Tuning a minibinder against a DUF4286 family protein

The binder covered a helical stretch of its target, along with the loop and strand edge that follow it, a surface mixing hydrophobic and acidic side chains. The target was a DUF4286 family protein from the Bacteroidota/Chlorobiota group, possibly a single domain of it, and the binder was a 75-residue miniprotein.

Target sequence: MIYYYVQISVNTAVQTDWIQWMMETHIPDVVATGHFKNCYFQQVIDPQPTNEKVEFLVVYECDSVETLRKYRENDAPKLMAEHEKKFGGTFEAKRFVGAPLKIPEGKVRF

Starting binder: DRRRRRFSPEEFVERFRRMRKRVRRKLKARGLSDSEIRRKIRQFLRMYVNFFFRNNPDISPEDYEAAIREMRSDR

Here is the predicted structure of the unmutated complex.
Amino acid sequence: MIYYYVQISVNTAVQTDWIQWMMETHIPDVVATGHFKNCYFQQVIDPQPTNEKVEFLVVYECDSVETLRKYRENDAPKLMAEHEKKFGGTFEAKRFVGAPLKIPEGKVRF
Amino acid sequence: DRRRRRFSPEEFVERFRRMRKRVRRKLKARGLSDSEIRRKIRQFLRMYVNFFFRNNPDISPEDYEAAIREMRSDR
């Protein structure tokens, strides 16, 4: 299991329209690619929102790095373009991938 | 006022059904089995229901219980 994180900073002025679009269109369309087992959509509450920006975190669960690579190559460009077309200039996104911790030596010492 | 609450129980079910139909169609086209599609829809339904009540704190979940049960049984 690996985790695909999208941290999104959204202009406060558009956050309501953006959240609704995310819940009803964008996240469903990402799920509809079939690559992800689950997703979470959260607002970052600490640090708190400013008058200008609100921070969100979307997390997608994926079976493997290979599955995520296929998503990023085959589906992500169109989905990211749709996001930019509708909300470009009002959000910024940072992406990173996490894996469960693995001990290189194969055992833990106390 | 355009910002008045527009989500009656019937509107809530209708919006979810439209979204589910779109997602199901796309997943079928990608070759997912019916059981895989039902699993993904169930997981998404939980997220959508939580989002709805969190953003509408003045409504009682009891008023929507029948609608939620219907959506879960339809899978």

The starting binder's first helix lay along target E24, P28, D29 and A32, while its second reached target I19, M23, the loop around G34 and the strand at C39 and Y40. All structures and binding effects here came from computation, not experiment. Each step mutated the running best and was compared with it. Mutations always refer to the binder.

In the first step, L27N/F44H/F51Y lowered computed binding. Binder N27, on the first helix, still touched target A32. On the second, H44 met target I27 and V31 as well as P28, and Y51 stayed against target I19 and M23. However, the binder shifted and lost hydrogen bonds to the backbone of target E24 and F36. More polar side chains may have suited this greasy surface poorly.

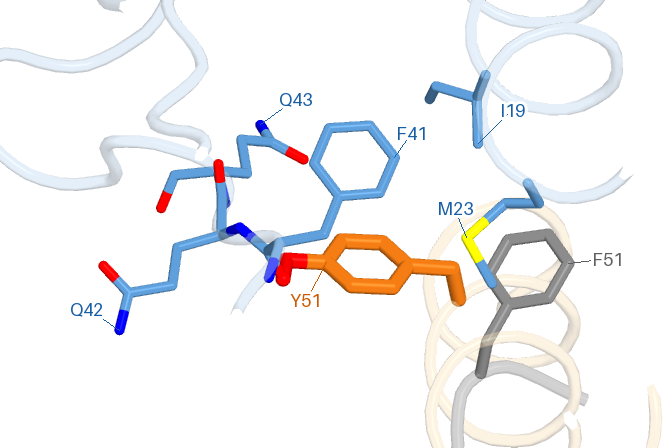
F51Y beside target I19, M23 and F41, with the old side chain gray, the new one orange and target residues blue. Here and below, any dashes link polar atoms that lie close in one sampled model; the text counts only contacts that most of the models share.

V23L/F51Y was also predicted to weaken binding. The variant had no reliable pose, so its contacts could not be read. Binder V23 had rested on target P28 and A32, where a longer leucine may have been hard to accommodate.

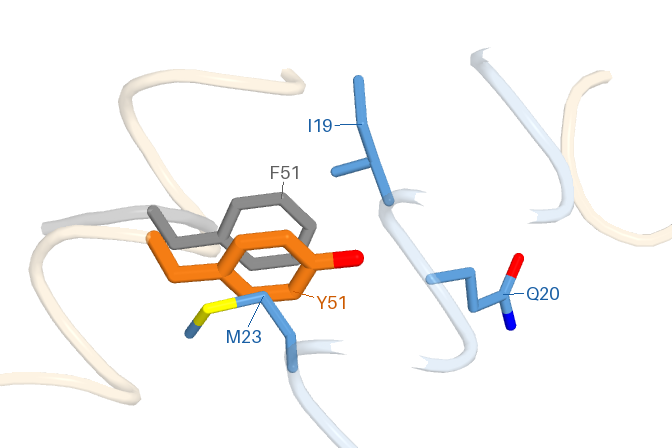
F51Y near target I19, Q20 and M23, with the variant laid onto the earlier pose.

With R15Y/V23Y, computed binding fell sharply, again without a dependable pose. These first-helix mutations removed the charge that paired with target E24 and put a large ring where valine had met target P28 and A32. Either could have been costly.

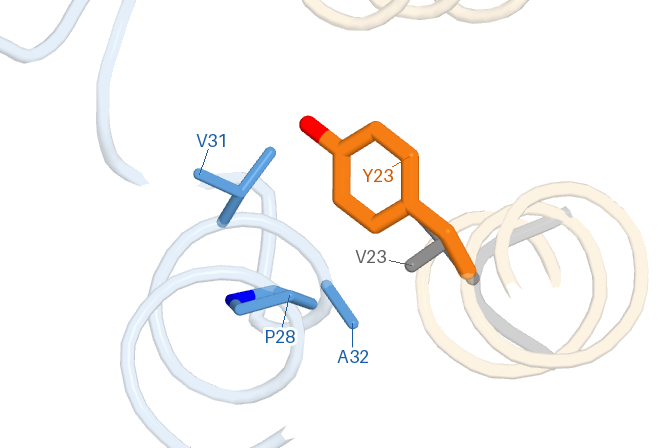
V23Y near target P28, V31 and A32, with the variant placed on the earlier pose.

K40G/Q43R, on the second helix, was expected to give a weaker binder. Binder K40 had touched target G34 and hydrogen-bonded to the F36 backbone, whereas glycine made no lasting contact. R43 leaned on target K37, which glutamine had only grazed, bringing like charges close together.

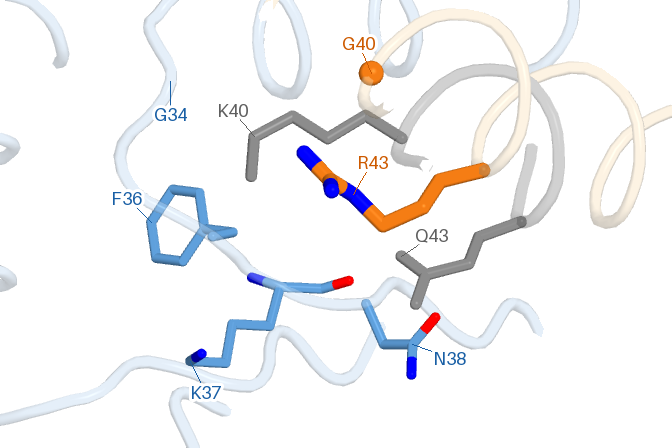
Q43R and K40G beside target G34, F36, K37 and N38.

Computed binding went down with V23I/K40G/F51Y. Binder I23 and Y51 kept their predecessors' partners, but G40 merely brushed target V31. The lost hydrogen bond to the target loop was a plausible cause, though glycine can also destabilize a helix.

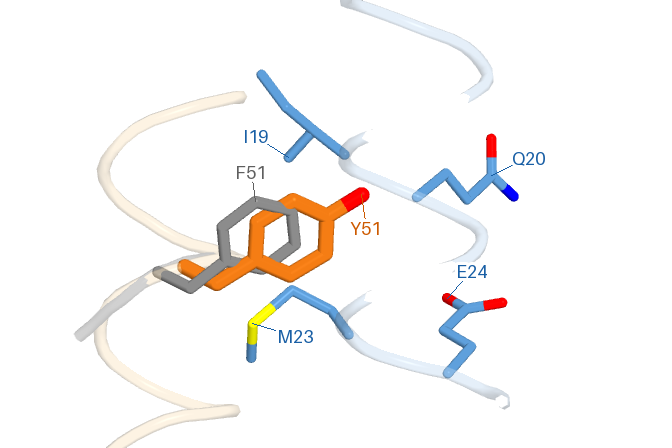
F51Y with target I19, Q20, M23 and E24.

D1L/K40R/M47L was predicted to strengthen binding and became the running best. Binder R40 hydrogen-bonded to the backbone of both target G34 and F36, as suits a guanidinium group facing exposed carbonyls. L47, on the second helix, kept target M23 and Y40 and exchanged C39 for F41, while binder F44 gained contact with M23. Position 1 stayed clear of the target. Better loop bonding and hydrophobic fit could both have contributed.

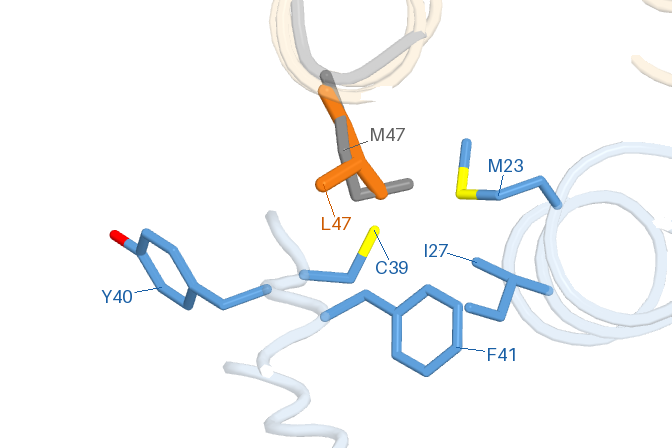
M47L among target M23, I27, C39, Y40 and F41.

R6K/R22D/K26Q sent computed binding far down. On the first helix, binder R22 and K26 had formed salt bridges with target D29, and R22 had also bonded to the E24 backbone. The variant adopted a different pose, with D22 off the target, Q26 grazing target K78 and the loop residue K6 grazing E24. An aspartate facing this acidic patch was probably repelled.

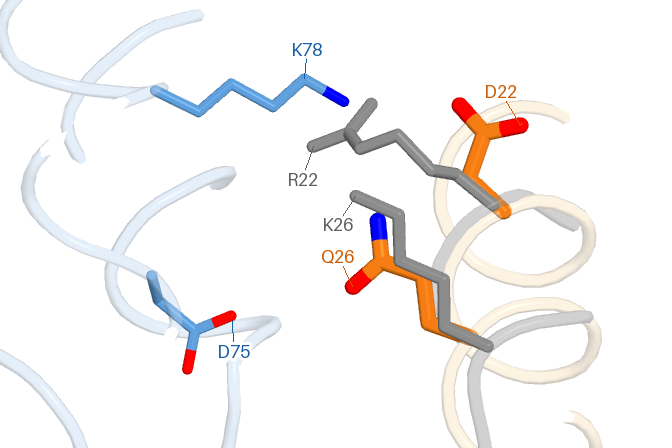
R22D and K26Q with target D75 and K78, the old binder laid onto the new pose.

R22K/L32R/F44Y was expected to be a much weaker binder. Binder K22 kept the salt bridge to target D29 but lost the E24 backbone bond, suggesting that charge alone was insufficient. Y44 hydrogen-bonded to the target M23 backbone but gave up its packing against M23 and I27. In the binder's loop, R32 added a bond to target G34, yet the new bonds evidently did not offset the losses.

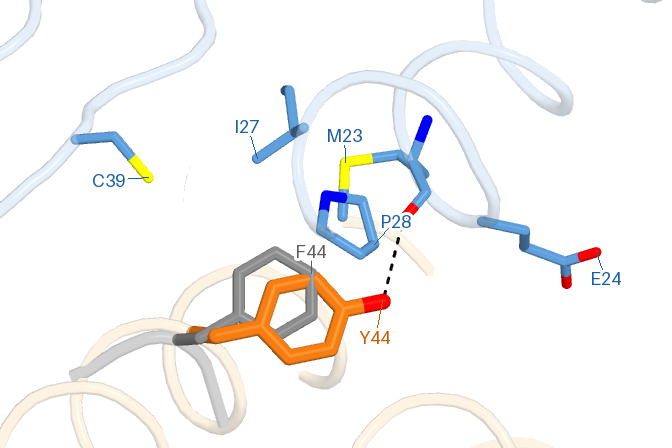
F44Y beside target M23, E24, I27, P28 and C39.

A large drop in computed binding followed K26F/L47V/F51P. Binder F26 traded the target D29 salt bridge for added contact with T33, V47 moved from target M23, Y40 and F41 to V31, K37 and N38, and P51 lost touch with the target. The pose shifted, perhaps because proline disturbed the second helix and valine was too short.

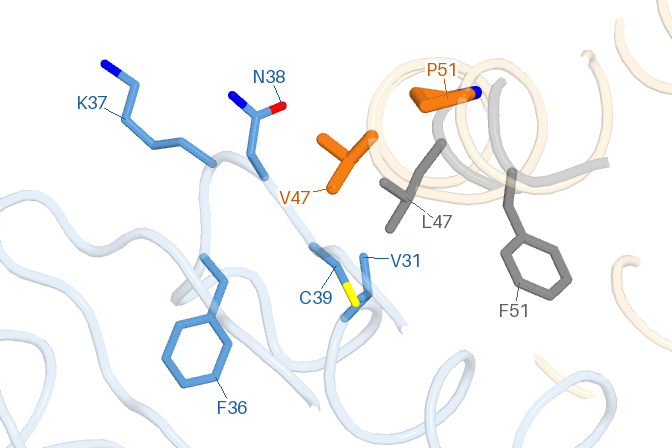
L47V and F51P with target V31 and F36 through C39, the old binder laid onto the new pose.

K26M/R40K/Y48R was predicted to weaken binding greatly. Binder M26 lost the target D29 salt bridge, and K40 bonded to target F36 but no longer to G34. On the second helix, R48 left target M23 to pair with E24, and binder F44 also lost M23. The new salt bridge appeared to be poor compensation for the packing and polar contacts surrendered.

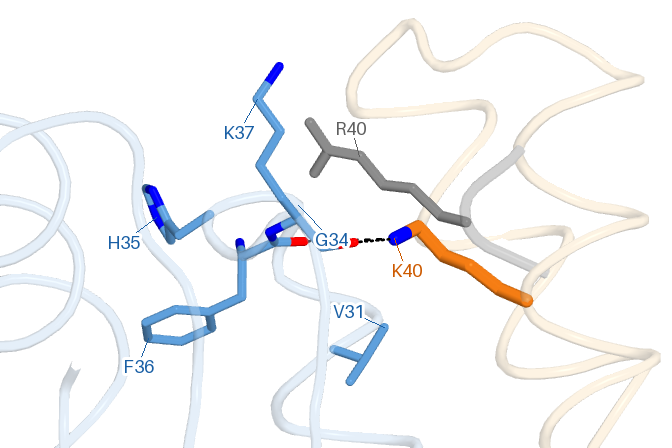
R40K near target V31, G34, H35, F36 and K37.

Computed binding also dropped steeply with R15A/Q43D/L47T. Binder A15 could not form the salt bridge to target E24, while D43 still touched target N38. T47 kept target M23 and bonded to the C39 backbone, but lost Y40 and F41. A small polar residue probably covered these aromatic neighbours less well than leucine.

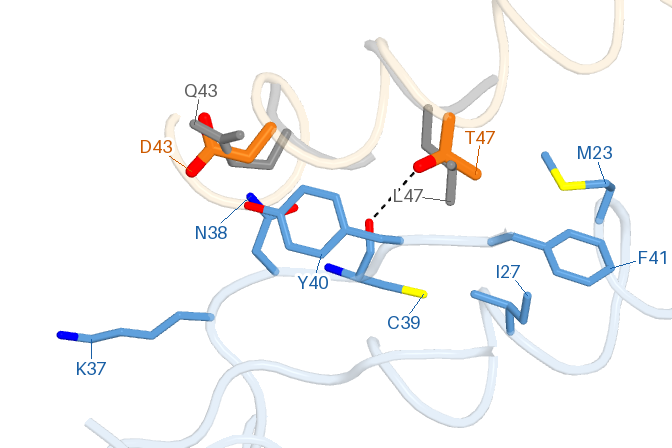
L47T and Q43D with target M23, I27 and K37 through F41.

R22D/F44N gave a far weaker predicted binder, with no trustworthy pose. It reversed the charge facing target D29 and removed the ring that had lain on target M23, I27 and P28, so both helices probably lost an anchor.

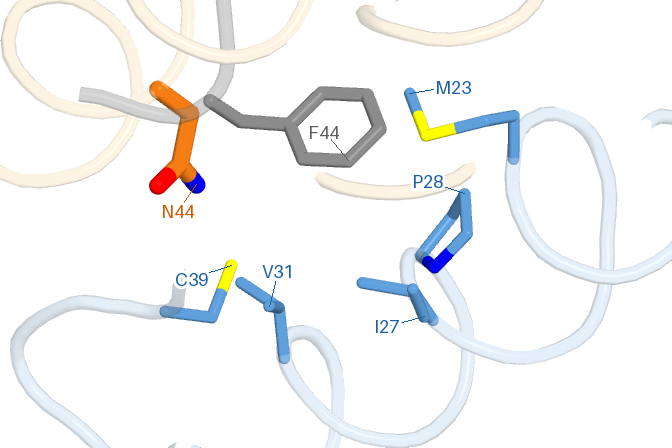
F44N near target M23, I27, P28 and V31, with the variant laid onto the earlier pose.

R15N/R30N/F51W reduced computed binding. On the first helix, the asparagines made hydrogen bonds, N15 to target E24 and N30 to the A32 and T33 backbone, but the salt bridges to target E24 and D75 were gone. W51 left target I19 for Q20 and E24, keeping M23. Binder M19, F44 and Y48 each lost some packing, possibly because of the bulkier ring.

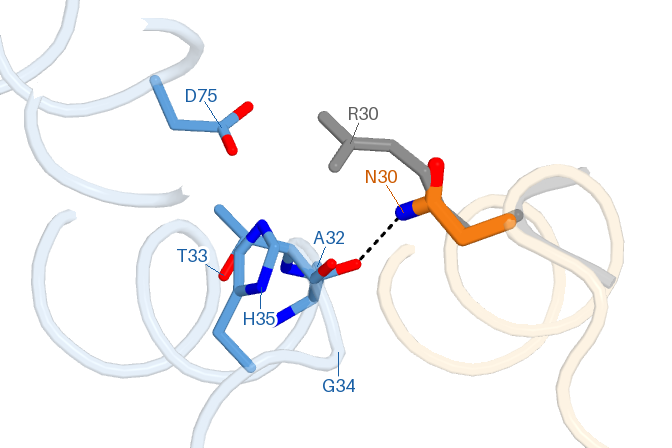
R30N with target A32, T33, G34, H35 and D75.

Q43S/Y48I/F51L left computed binding about level, and the running best was retained. Binder S43 hydrogen-bonded to target N38, I48 kept target M23, and L51 added target F41 to I19 and M23. Binder R54 gained contacts with target Q15 and I19, while F44 and L47 lost M23. Gains and losses seemed to balance, suggesting that positions 48 and 51 need not be aromatic.

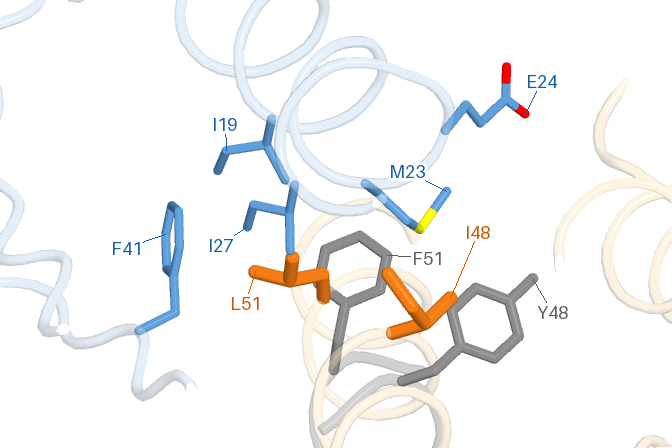
F51L and Y48I among target I19, M23, E24, I27 and F41.

R22Y/K26Y/L27H was predicted to weaken binding severely. In a different pose, binder Y22 lay on target A32, Y26 reached target T33 and D75, and H27 only skimmed A32 through G34. Nothing at these positions paired with target D29 any longer, which may have released the first helix.

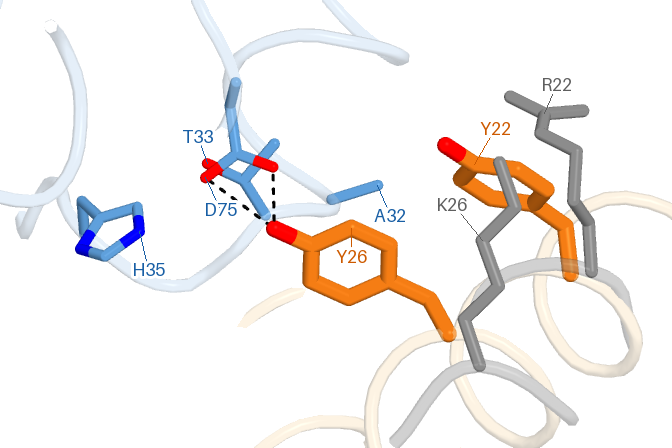
K26Y and R22Y with target A32, T33, H35 and D75, the old binder laid onto the new pose.

With R5A/K26T/F51Y, computed binding rose sharply, and the variant became the running best. Binder Y51 kept target I19 and M23, extended to Q20 and E24, and hydrogen-bonded to E24. T26 kept target A32 without the D29 salt bridge, showing that this bridge was dispensable here. Loop position 5 made no steady contact before or after. The tyrosine hydroxyl offered a likely explanation, but F51Y had also appeared in weaker variants, without that bond, so any benefit probably depended on the accompanying residues.

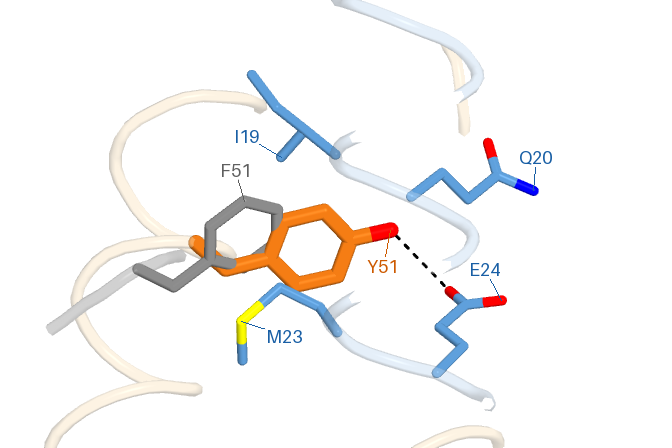
F51Y beside target I19, Q20, M23 and E24.

R22I/L27F/Y48V was expected to bind far more weakly and yielded no reliable pose. Isoleucine could not reproduce arginine's bonds to target E24 and D29. Phenylalanine may also have crowded target A32, and valine may have fallen short of target M23.

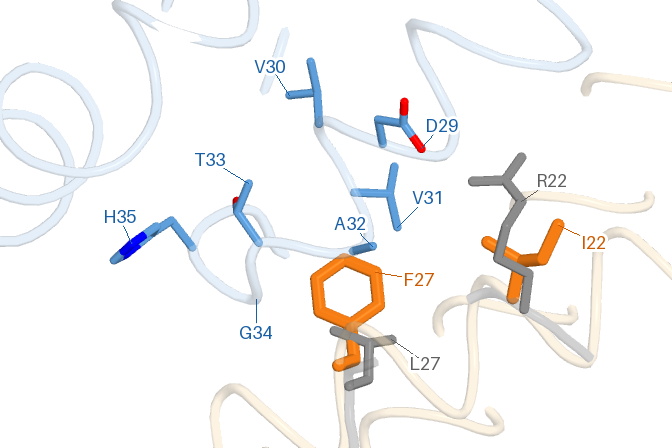
R22I and L27F near target D29 through H35, with the variant placed on the earlier pose.

M19I/Q43A raised computed binding and was carried forward. On the first helix, binder I19 touched target E24 in addition to P28. A43 still rested on target N38, though without glutamine's hydrogen bond. Nearby, binder R46 gained a bond to the target C39 backbone and L47 reached target I27, so the smaller alanine may have let the second helix settle closer.

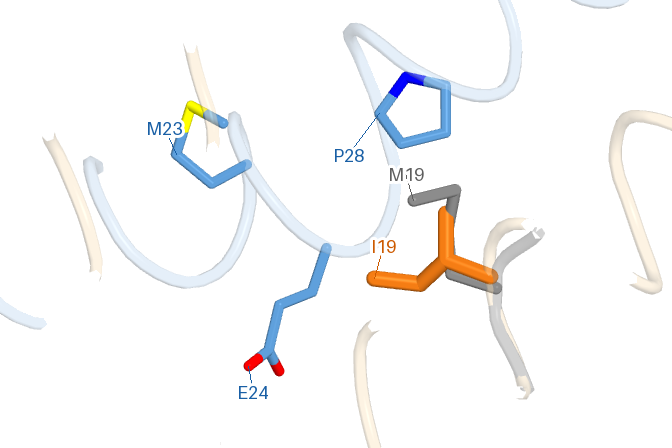
M19I with target M23, E24 and P28.

F7E/F44L/R46Y was predicted to weaken binding and was not kept. In the binder's early loop, E7 lost phenylalanine's contact with target Q20. L44 kept target P28 and gained V31 but let go of M23 and I27, and Y46 lost arginine's bonds to target N38 and C39. Binder R39 also came close to the like-charged target K37. Any of these changes could have contributed.

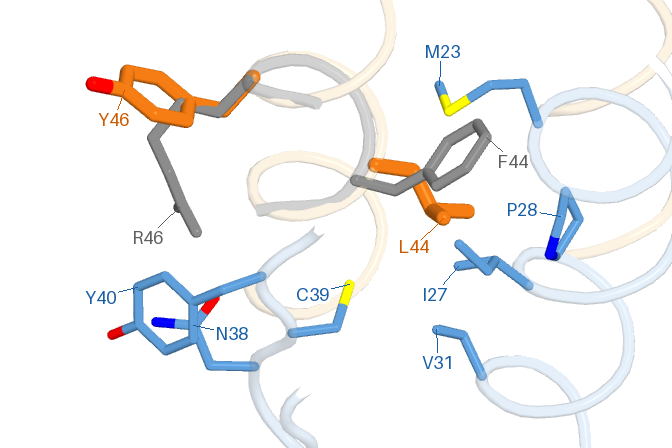
F44L and R46Y with target M23, I27, P28, V31 and N38 through Y40.

The best design overall carried D1L/R5A/M19I/K26T/K40R/Q43A/M47L/F51Y. It had a confidently modelled interface and was expected to be a far stronger binder than the starting design.

Final binder: LRRRARFSPEEFVERFRRIRKRVRRTLKARGLSDSEIRRRIRAFLRLYVNYFFRNNPDISPEDYEAAIREMRSDR

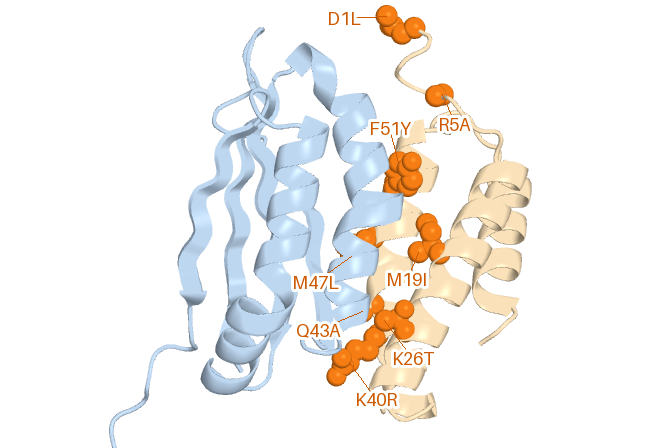
The final complex, with the target pale blue, the binder pale orange and side chains that differ from the start as orange spheres.

Although no mutation was tested alone, the predictions favored a hydrophobic center bordered by arginines. At the center, binder F44 and L47 covered target M23 and I27 and their neighbours, with hydrophobic support from position 48 and a tyrosine at 51 able to bond to target E24. Compact side chains, namely binder I19, V23, T26 and L27, suited the surface around target P28 and A32, and alanine at 43 suited target N38. Around the border, binder R15, R22 and R30 paired with target E24, D29 and D75, while R40 and R46 bonded to the target's loop and strand backbone. The predictions argued against replacing R22, even with lysine, and against bulk at 23, glycine at 40, proline at 51, and polar or smaller side chains at 44 and 47.